# Side-chain swaps in an antibody Fv modelled against an Alloscardovia MmcQ/YjbR protein

The starting design was an antibody Fv placed against a largely helical face of an MmcQ/YjbR family DNA-binding protein from Alloscardovia. All structures and binding effects were computed rather than measured, and may be mistaken.

Target: MALLCWDKMMARFTSSRAVLDFVRDYYDCIVDYPWASHPSFAVIRHTDTKTWFGLAMTLSEHTLGISDSENMIDVLNLKASPFDVDFFQSQLGFAPAYHMNKTHWISVILDGTVPDEQIESMIATSAALTTR

Starting design: VH: EVQLVQSGAEVKKPGASVKVSCKASGYTSKYVAMHWVRQAPGQGLEWIGGIYPANNWAKYRRKFQGRVTMTADTSTSTVYMELSSLRSEDTAVYYCTRGSIELRAAAFVYWGQGTLVTVSS VL: DVQVTQSPSSLSASVGDRVTITCRSSQSLADDNGNNYLSWYLHKPGKAPQLLIYGASNRASGVPDRFSGSGSGTDFTLTISSLQPEDFATYYCLQTNYLPYTFGQGTKVEIK

This is the structural model for those sequences.
């Protein structure tokens, strides 16, 4: 428990903003906000093809389906292999993809539960799976 | 570059167990699944299951459920497949394999050299 | 389980021949981005399988351009435009869209 609390305090990816800063620095991408009714929903796209490789959102725990709480959380949807998606769905820090295909996408809760290195690896995989 | 080096050939009797190792060199991420594939004599390739090393979480093809256990030691970049209650039809070459982040669709880019397991009386 | 069926099961060919192998899946292997979760492998006795084609149509690094893949959804083709002596082997397709992952039964390419 104490070690898990320490890891969360040191985690980088604890907000949508942190993810967006990271992808702007390390990927050739465009970030846009296509839904006026959801101004926090940021689509991360490859610059050349405009294909999505991430969706960063602020939404309630109730909307994500992980509790009855209306507490707002930051969530990142990423593409992953079917093996990984099937696996991650049962794991703390993940949920079935909100808004997107649940066979090929997964929601990552950005609260420090999922280690930074894992989130970076998953972003890289999502970018690779969506490259054309 | 990633290389996968497997343990050597094994000869076992029916009812015994075998544990095959697969050590990755150049392996930099415990967040990439490792898979096991086998080929029995005169047969095609067959997926056995896979493991996510960071958490020792594994999934197996149903026919192997209850007889196979996959584990990982991330400190040595090694994964293991243990198959118990061996039968003569488990005689096969066993491969470990892994995808690449750069490639889509979970294609198996890197392969171990194979480990022959022979089950005979 | 998703069934993946190769055709033919075997063929005889000469060096220089054009060879075509098909792979048919019982379920669509395409996603909403146009990825097809189908790959092709070459396998020789005593060697590990070698990836040739991933995503239905992309050649893996170091694979000669005589190998090409095509198709989408349920029907896929591997083509060898001019068969070379080192191409006599067994070829497998693999679907990775559904668990369990399933290989085709294989196509043996033999010298005529």
């Amino acid at each position: 428990m104490a070690l898990l609390c320490w890891d969360k305090m040191m985690a980088r990816f604890t907000s949508s903003r942190a993810v967006l800063d990271f992808v702007r620095d390390y990927y050739d991408c465009i970030v846009d906000y296509p839904w006026a009714s959801h101004p926090s929903f940021a689509v991360i796209r490859h610059t050349d093809t405009k294909t999505w490789f991430g969706l960063a959102m602020t939404l309630s725990e109730h909307t994500l389906g992980i509790s009855d709480s209306e507490n707002m959380i930051d969530v990142l949807n990423l593409k992953a292999s079917p093996f990984d998606v099937d696996f991650f769905q049962s794991q703390l820090g993940f949920a079935p993809a909100y808004h997107m295909n649940k066979t090929h996408w997964i929601s990552v809760i950005l609260d420090g539960t999922v280690p930074d290195e894992q989130i970076e690896s998953m972003i890289a995989t999502s970018a690779a799976l969506t490259t054309r | 570059e990633v290389q996968l080096v497997q343990s050597g050939a094994e000869v076992k009797k029916p009812g015994a167990s075998v544990k095959v190792s697969c050590k990755a060199s150049g392996y930099t991420s415990k967040y990439v699944a490792m898979h096991w594939v086998r080929q029995a004599p005169g047969q095609g390739l067959e997926w056995i299951g896979g493991i996510y090393p960071a958490n020792n979480w594994a999934k197996y093809r149903r026919k192997f459920q209850g007889r196979v256990t996959m584990t990982a030691d991330t400190s040595t970049s090694t994964v293991y497949m243990e198959l118990s209650s061996l039968r003569s039809e488990d005689t096969a070459v066993y491969y470990c394999t892994r995808g690449s982040i750069e490639l889509r669709a979970a294609a198996f880019v890197y392969w171990g050299q194979g480990t022959l397991v022979t089950v005979s009386s | 389980d998703v069934q993946v069926t190769q055709s033919p099961s075997s063929l005889s060919a000469s060096v220089g021949d054009r060879v075509t192998i098909t792979c048919r899946s019982s379920q669509s292997l395409a996603d909403d981005n146009g990825n097809n979760y189908l790959s092709w492998y070459l396998h020789k006795p005593g060697k590990a399988p070698q990836l040739l084609i991933y995503g239905a149509s992309n050649r893996a690094s170091g694979v000669p351009d005589r190998f090409s893949g095509s198709g989408s959804g349920t029907d896929f083709t591997l083509t060898i435009s001019s068969l070379q002596p080192e191409d006599f082997a067994t070829y497998y397709c693999l679907q990775t869209n559904y668990l369990p992952y399933t290989f085709g039964q294989g196509t043996k390419v033999e010298i005529k």

Residues were numbered sequentially along each chain, not by an antibody scheme. Heavy Ala33, His35, Trp47 and Lys59 and light Leu99 surrounded target Phe83, while heavy Tyr52 and Trp57 lay against target Phe87. Salt bridges joined heavy Lys59 to target Asp86 and light Asp31 to target Lys79.

## 1. Heavy Y52M + N55Y + R104S

These swaps were predicted to improve binding, and the variant became the current lead. Heavy Met52 gave up the tyrosine's hydrogen bond to target Gln118 but added Phe83 to its contacts with Phe87 and Phe88. Heavy Tyr55, replacing an unengaged asparagine, took over that bond and met target Phe87. Heavy Ser104 lost the arginine's bond to the target Thr131 backbone but removed a positive charge near Arg132, possibly easing repulsion. No swap's contribution was isolated.

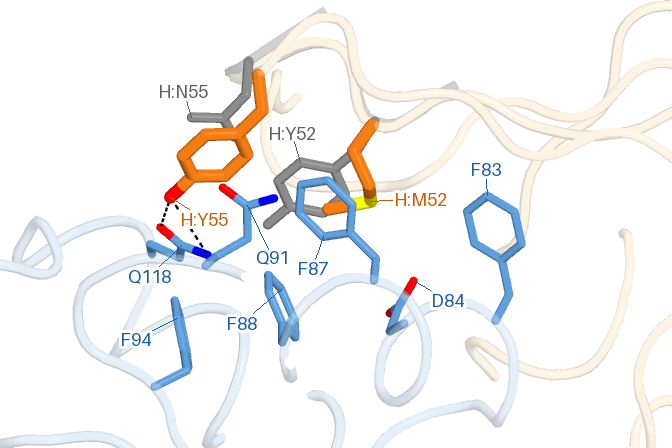
Heavy Y52M + N55Y near target Phe83, Phe87, Phe88 and Gln118, with old side chains gray, new ones orange and target residues blue. Each close-up shows one of several predicted models, with close polar atoms joined by dashes; the text follows the consensus of the predictions, so the two can differ.

## 2. Heavy A54Y + light N35K

This pair enhanced predicted binding and was carried forward. Heavy Tyr54 reached target Pro115, where alanine had made no lasting contact. Light Asn35 had only grazed the target in the current lead, whereas lysine lay against target Leu129 and hydrogen-bonded to the backbones of Leu129 and Thr131. A long, positive donor plausibly suited the carbonyls at this helix end, though either swap could have supplied the gain.

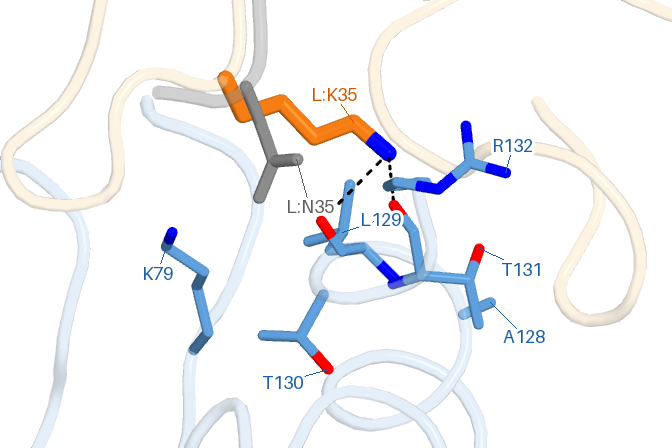
Light N35K beside target Ala128, Leu129, Thr131 and Arg132.

## 3. Heavy W57K + G99F

Predicted affinity improved with these swaps, and both joined the current lead. Heavy Lys57 kept the contact that tryptophan had made with target Phe87. Heavy Phe99 reached target Ser81, perhaps filling space left by glycine. Elsewhere, heavy Ala105 gained target Leu129, and light Leu99 replaced light Tyr37 against target Pro82.

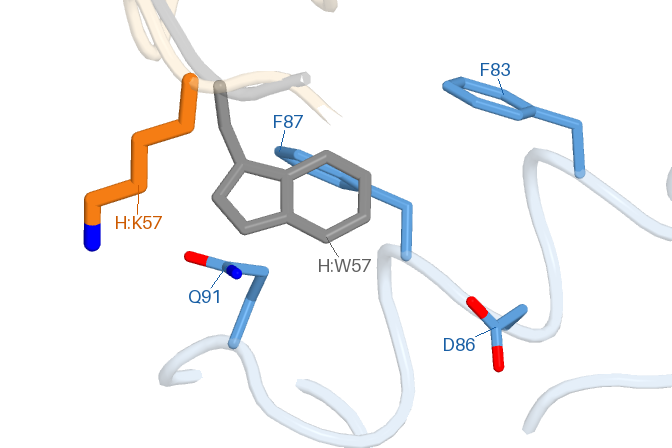
Heavy W57K beside target Phe83, Asp86, Phe87 and Gln91.

## 4. Heavy S29T + Y55M

This variant's modelled binding was on par with the current lead, which stayed in place. Heavy Thr29 lost a marginal contact with target Ser121. Heavy Met55 still covered target Phe87 and Phe88, and traded the Gln118 hydrogen bond for contact with Gln91. New bonds elsewhere, including heavy Tyr31 to target Glu117, may have compensated.

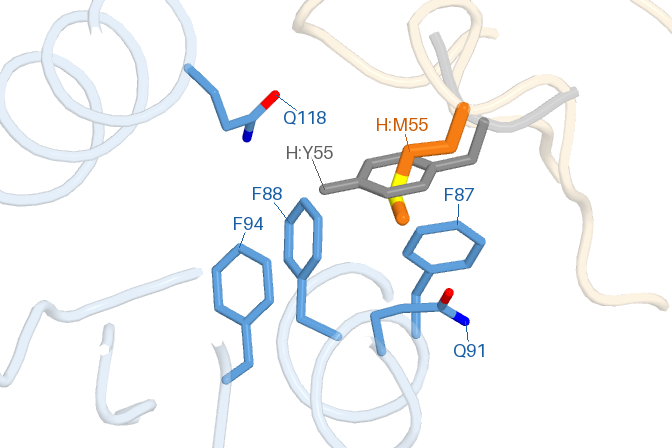
Heavy Y55M among target Phe87, Phe88, Gln91 and Gln118.

## 5. Heavy G50N + heavy Y54P + light N58R

The computed interface was far worse with these swaps, and they were dropped. Heavy Asn50 pressed on target Phe83, which glycine had only brushed, while heavy His35 and Trp47 lost that ring. The polar side chain may therefore have crowded the pocket. However, heavy Pro54 also gave up target Pro115 and could have strained its loop. Light Arg58 bonded to the target Arg132 backbone but brought a positive charge toward another arginine.

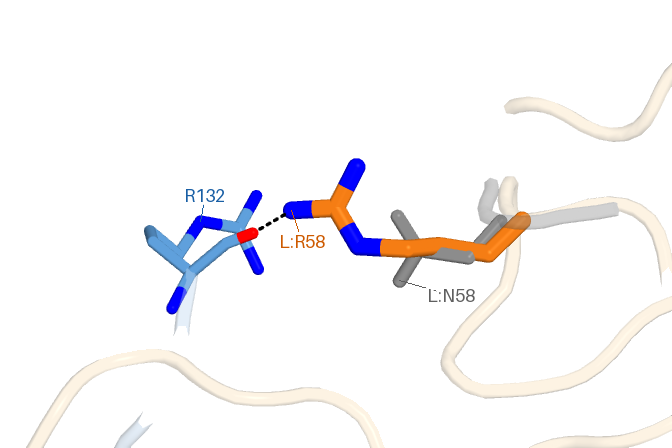
Light N58R beside target Arg132.

## 6. Light N33S + A60E

These swaps made no appreciable difference to predicted binding and were not kept. Light Ser33 formed a hydrogen bond to target Lys79, which asparagine had only skimmed in the current lead, but the bond brought no evident benefit. Light position 60 stayed out of contact.

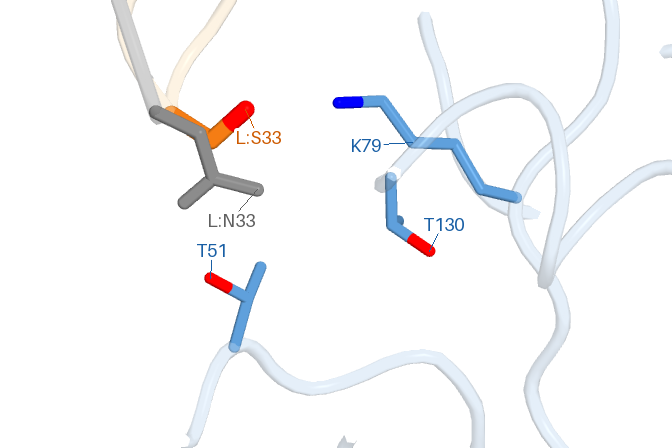
Light N33S near target Thr51, Lys79 and Thr130.

## 7. Heavy M52F + K57W

This pair impaired predicted binding and was discarded. Heavy Phe52 kept methionine's aromatic partners and added target Asp84, while heavy Trp57 extended from target Phe87 to Phe88 and Gln91. The broader contacts did not explain the loss, although two large rings may have crowded the same patch.

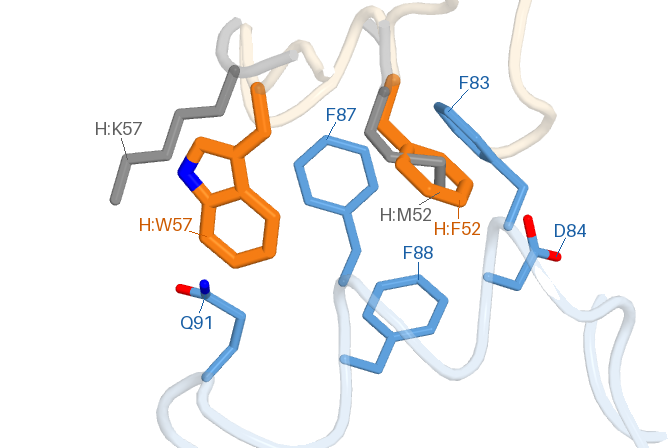
Heavy M52F + K57W against target Phe83, Asp84, Phe87, Phe88 and Gln91.

## 8. Heavy S104M + light D31W + light K35F

Expected affinity diminished with these swaps, so the current lead stood. Light Trp31 met target Asn101 and His104 but forfeited aspartate's salt bridge to Lys79. Light Phe35 could not reproduce lysine's bonds to the target Ala128 and Leu129 backbones. Heavy Met104 gained target Thr125, while heavy Ile101 lost target Ala124. The missing polar interactions were a plausible cause.

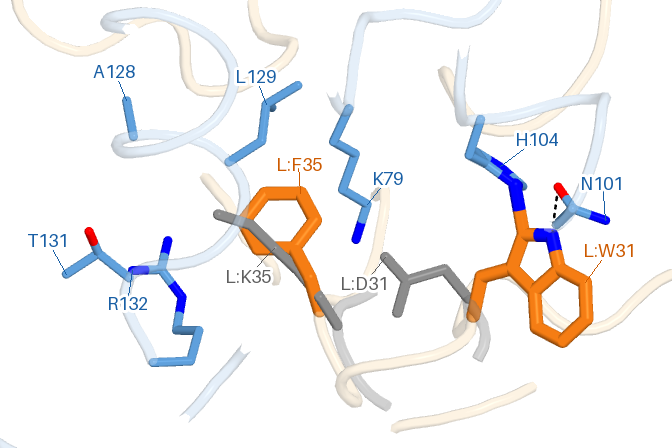
Light D31W + K35F near target Lys79, Asn101, His104, Ala128 and Leu129.

## 9. Heavy A105Q + light K35L + light L99F

This variant's modelled binding was weaker than that of the current lead, and it was set aside. Heavy Gln105 exchanged alanine's packing against target Thr125 and Leu129 for a bond to the Thr131 backbone. Light Leu35 touched target Thr130 and Arg132 without lysine's hydrogen bonds, and light Phe99 merely kept leucine's partners. As in step 8, a nonpolar residue at light 35 accompanied a decline, but it was never tested alone.

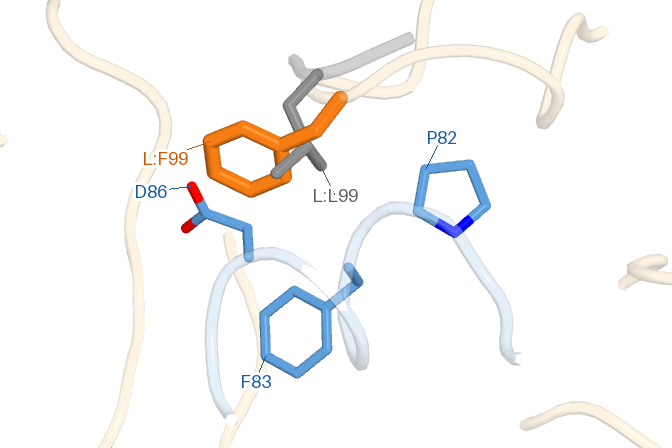
Light L99F against target Pro82, Phe83 and Asp86.

## 10. Heavy A33P + K57E

The computed interface with this pair was about equal to that of the current lead, which was retained. Heavy Pro33 still met target Phe83, and heavy Glu57 still met target Phe87. Tolerance of the charge reversal suggested that heavy 57 worked mainly through its carbon chain. Heavy Phe99 lost target Ser81 without an apparent penalty.

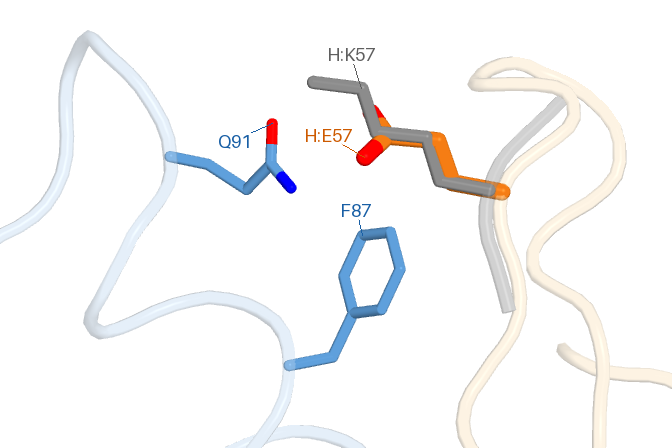
Heavy K57E beside target Phe87 and Gln91.

## 11. Heavy S29K + light Y37I

These swaps left predicted binding essentially unchanged and were not adopted. Heavy Lys29 found no stable partner. Light Ile37 lost tyrosine's contacts with target His104 and Leu129, and light Lys35 lost part of its hold on target Ala128 and Leu129. The contacts did not explain why these losses were tolerated.

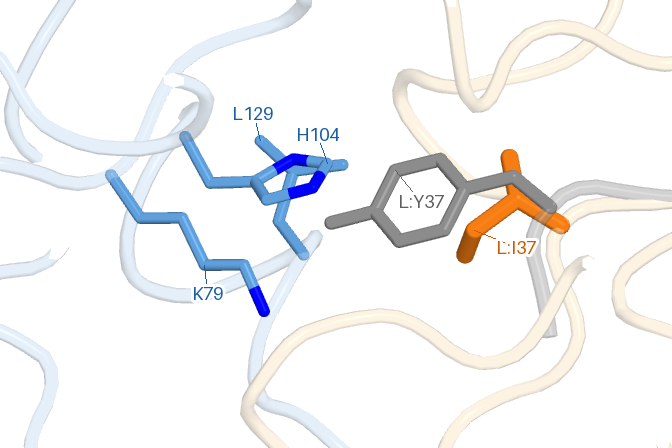
Light Y37I near target Lys79, His104 and Leu129.

## 12. Heavy Y31A + light T96A

This pair had no net effect on modelled binding and was not carried forward. Heavy Ala31 lost target Pro115 but stayed against Glu117 and Gln118, bonding to the latter through its own backbone. Heavy Tyr55 meanwhile lost its bond to that glutamine, so the changes may have cancelled. Light Ala96, like threonine, only grazed target Pro82.

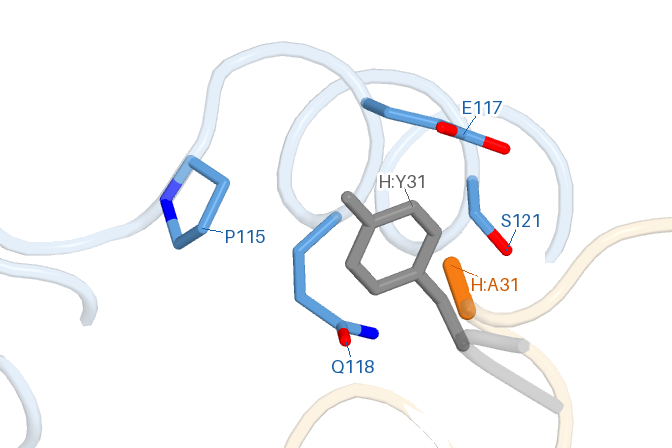
Heavy Y31A beside target Pro115, Glu117, Gln118 and Ser121.

## 13. Light Y37F + Y98F

Predicted affinity was retained after these swaps, and the current lead stayed. Light Phe37 kept target Leu129 but lost His104, while light 98 remained at the fringe of target Pro82. Neither tyrosine hydroxyl appeared essential.

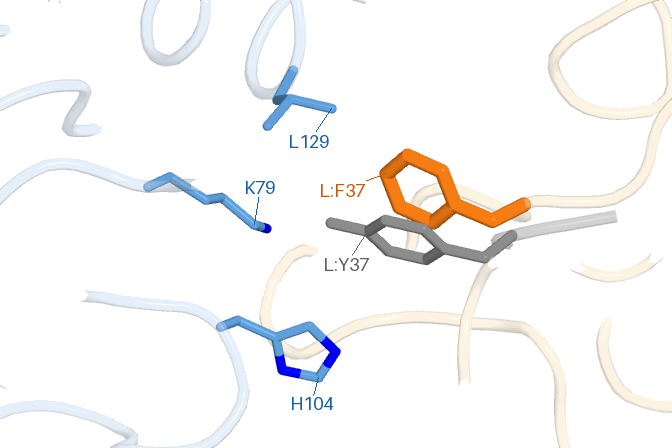
Light Y37F near target Lys79, His104 and Leu129.

## 14. Heavy I101Q + light K35H + light N58S

This variant's expected binding roughly matched the current lead and did not displace it. Heavy Gln101 traded packing against target Ala124 for hydrogen bonds to Ser121 and Thr125. Light His35 bonded to the backbone of target Arg132 instead of Ala128 and Leu129, and light Ser58 also bonded to that arginine. Unlike phenylalanine and leucine, histidine preserved a backbone bond from light 35, which may have helped.

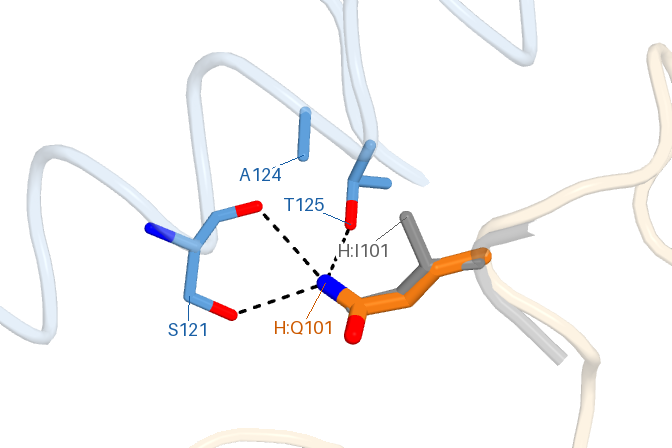
Heavy I101Q beside target Ser121, Ala124 and Thr125.

## 15. Heavy M52Y + Y54F

The computed interface with these swaps was comparable to that of the current lead, and neither was kept. Heavy Tyr52 retained methionine's aromatic partners and hydrogen-bonded to target Asp84, while heavy Phe54 still met target Pro115. A ring was thus tolerable at heavy 52, suggesting that methionine alone had not driven the gain in step 1, nor bulk at this position alone the loss in step 7.

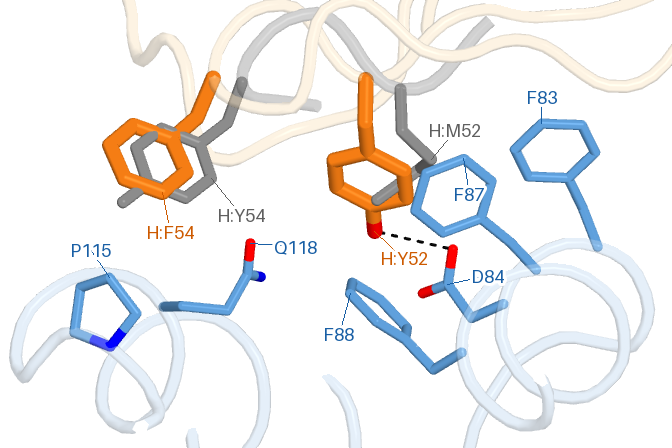
Heavy M52Y + Y54F near target Phe83, Asp84, Phe87, Phe88 and Pro115.

## The final design

The best design came from step 3 and carried heavy Y52M + A54Y + N55Y + W57K + G99F + R104S with light N35K. Its predicted binding was far better than that of the start, and its interface was modelled with confidence.

Final design: VH: EVQLVQSGAEVKKPGASVKVSCKASGYTSKYVAMHWVRQAPGQGLEWIGGIMPYYNKAKYRRKFQGRVTMTADTSTSTVYMELSSLRSEDTAVYYCTRFSIELSAAAFVYWGQGTLVTVSS VL: DVQVTQSPSSLSASVGDRVTITCRSSQSLADDNGKNYLSWYLHKPGKAPQLLIYGASNRASGVPDRFSGSGSGTDFTLTISSLQPEDFATYYCLQTNYLPYTFGQGTKVEIK

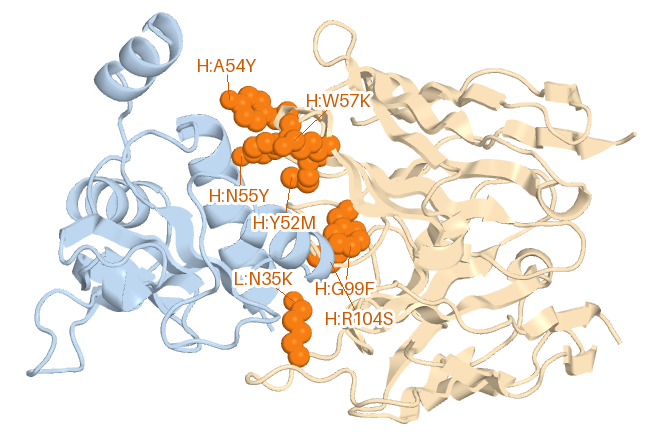
The final complex, with the target pale blue, the binder pale orange and side chains that differ from the start as orange spheres.

## What the target wanted from a binder

The predictions favored a close, largely nonpolar enclosure of target Phe83, built from heavy Ala33, His35, Trp47 and Met52 and light Leu99 and Tyr101, with glycine retained at heavy 50. Methionine or tyrosine at heavy 52 and 55 covered target Phe87 and Phe88, alongside a slender chain of either charge at heavy 57. An aromatic ring at heavy 54 reached target Pro115.

Around this core, the favored designs paired heavy Lys59 with target Asp86 and light Asp31 with target Lys79. Near the target's C-terminus they had small residues at heavy 104 and 105, and a hydrogen-bonding lysine or histidine at light 35. Heavy 29, 31 and 101 and light 33 and 37 tolerated the swaps tried.

Because every step combined swaps, the warnings remained inferences. The predictions went most strongly against the combination of asparagine at heavy 50, proline at heavy 54 and arginine at light 58. They also disfavored phenylalanine at heavy 52 together with tryptophan at heavy 57, and variants that made light 35 nonpolar or broke the salt bridge from light Asp31.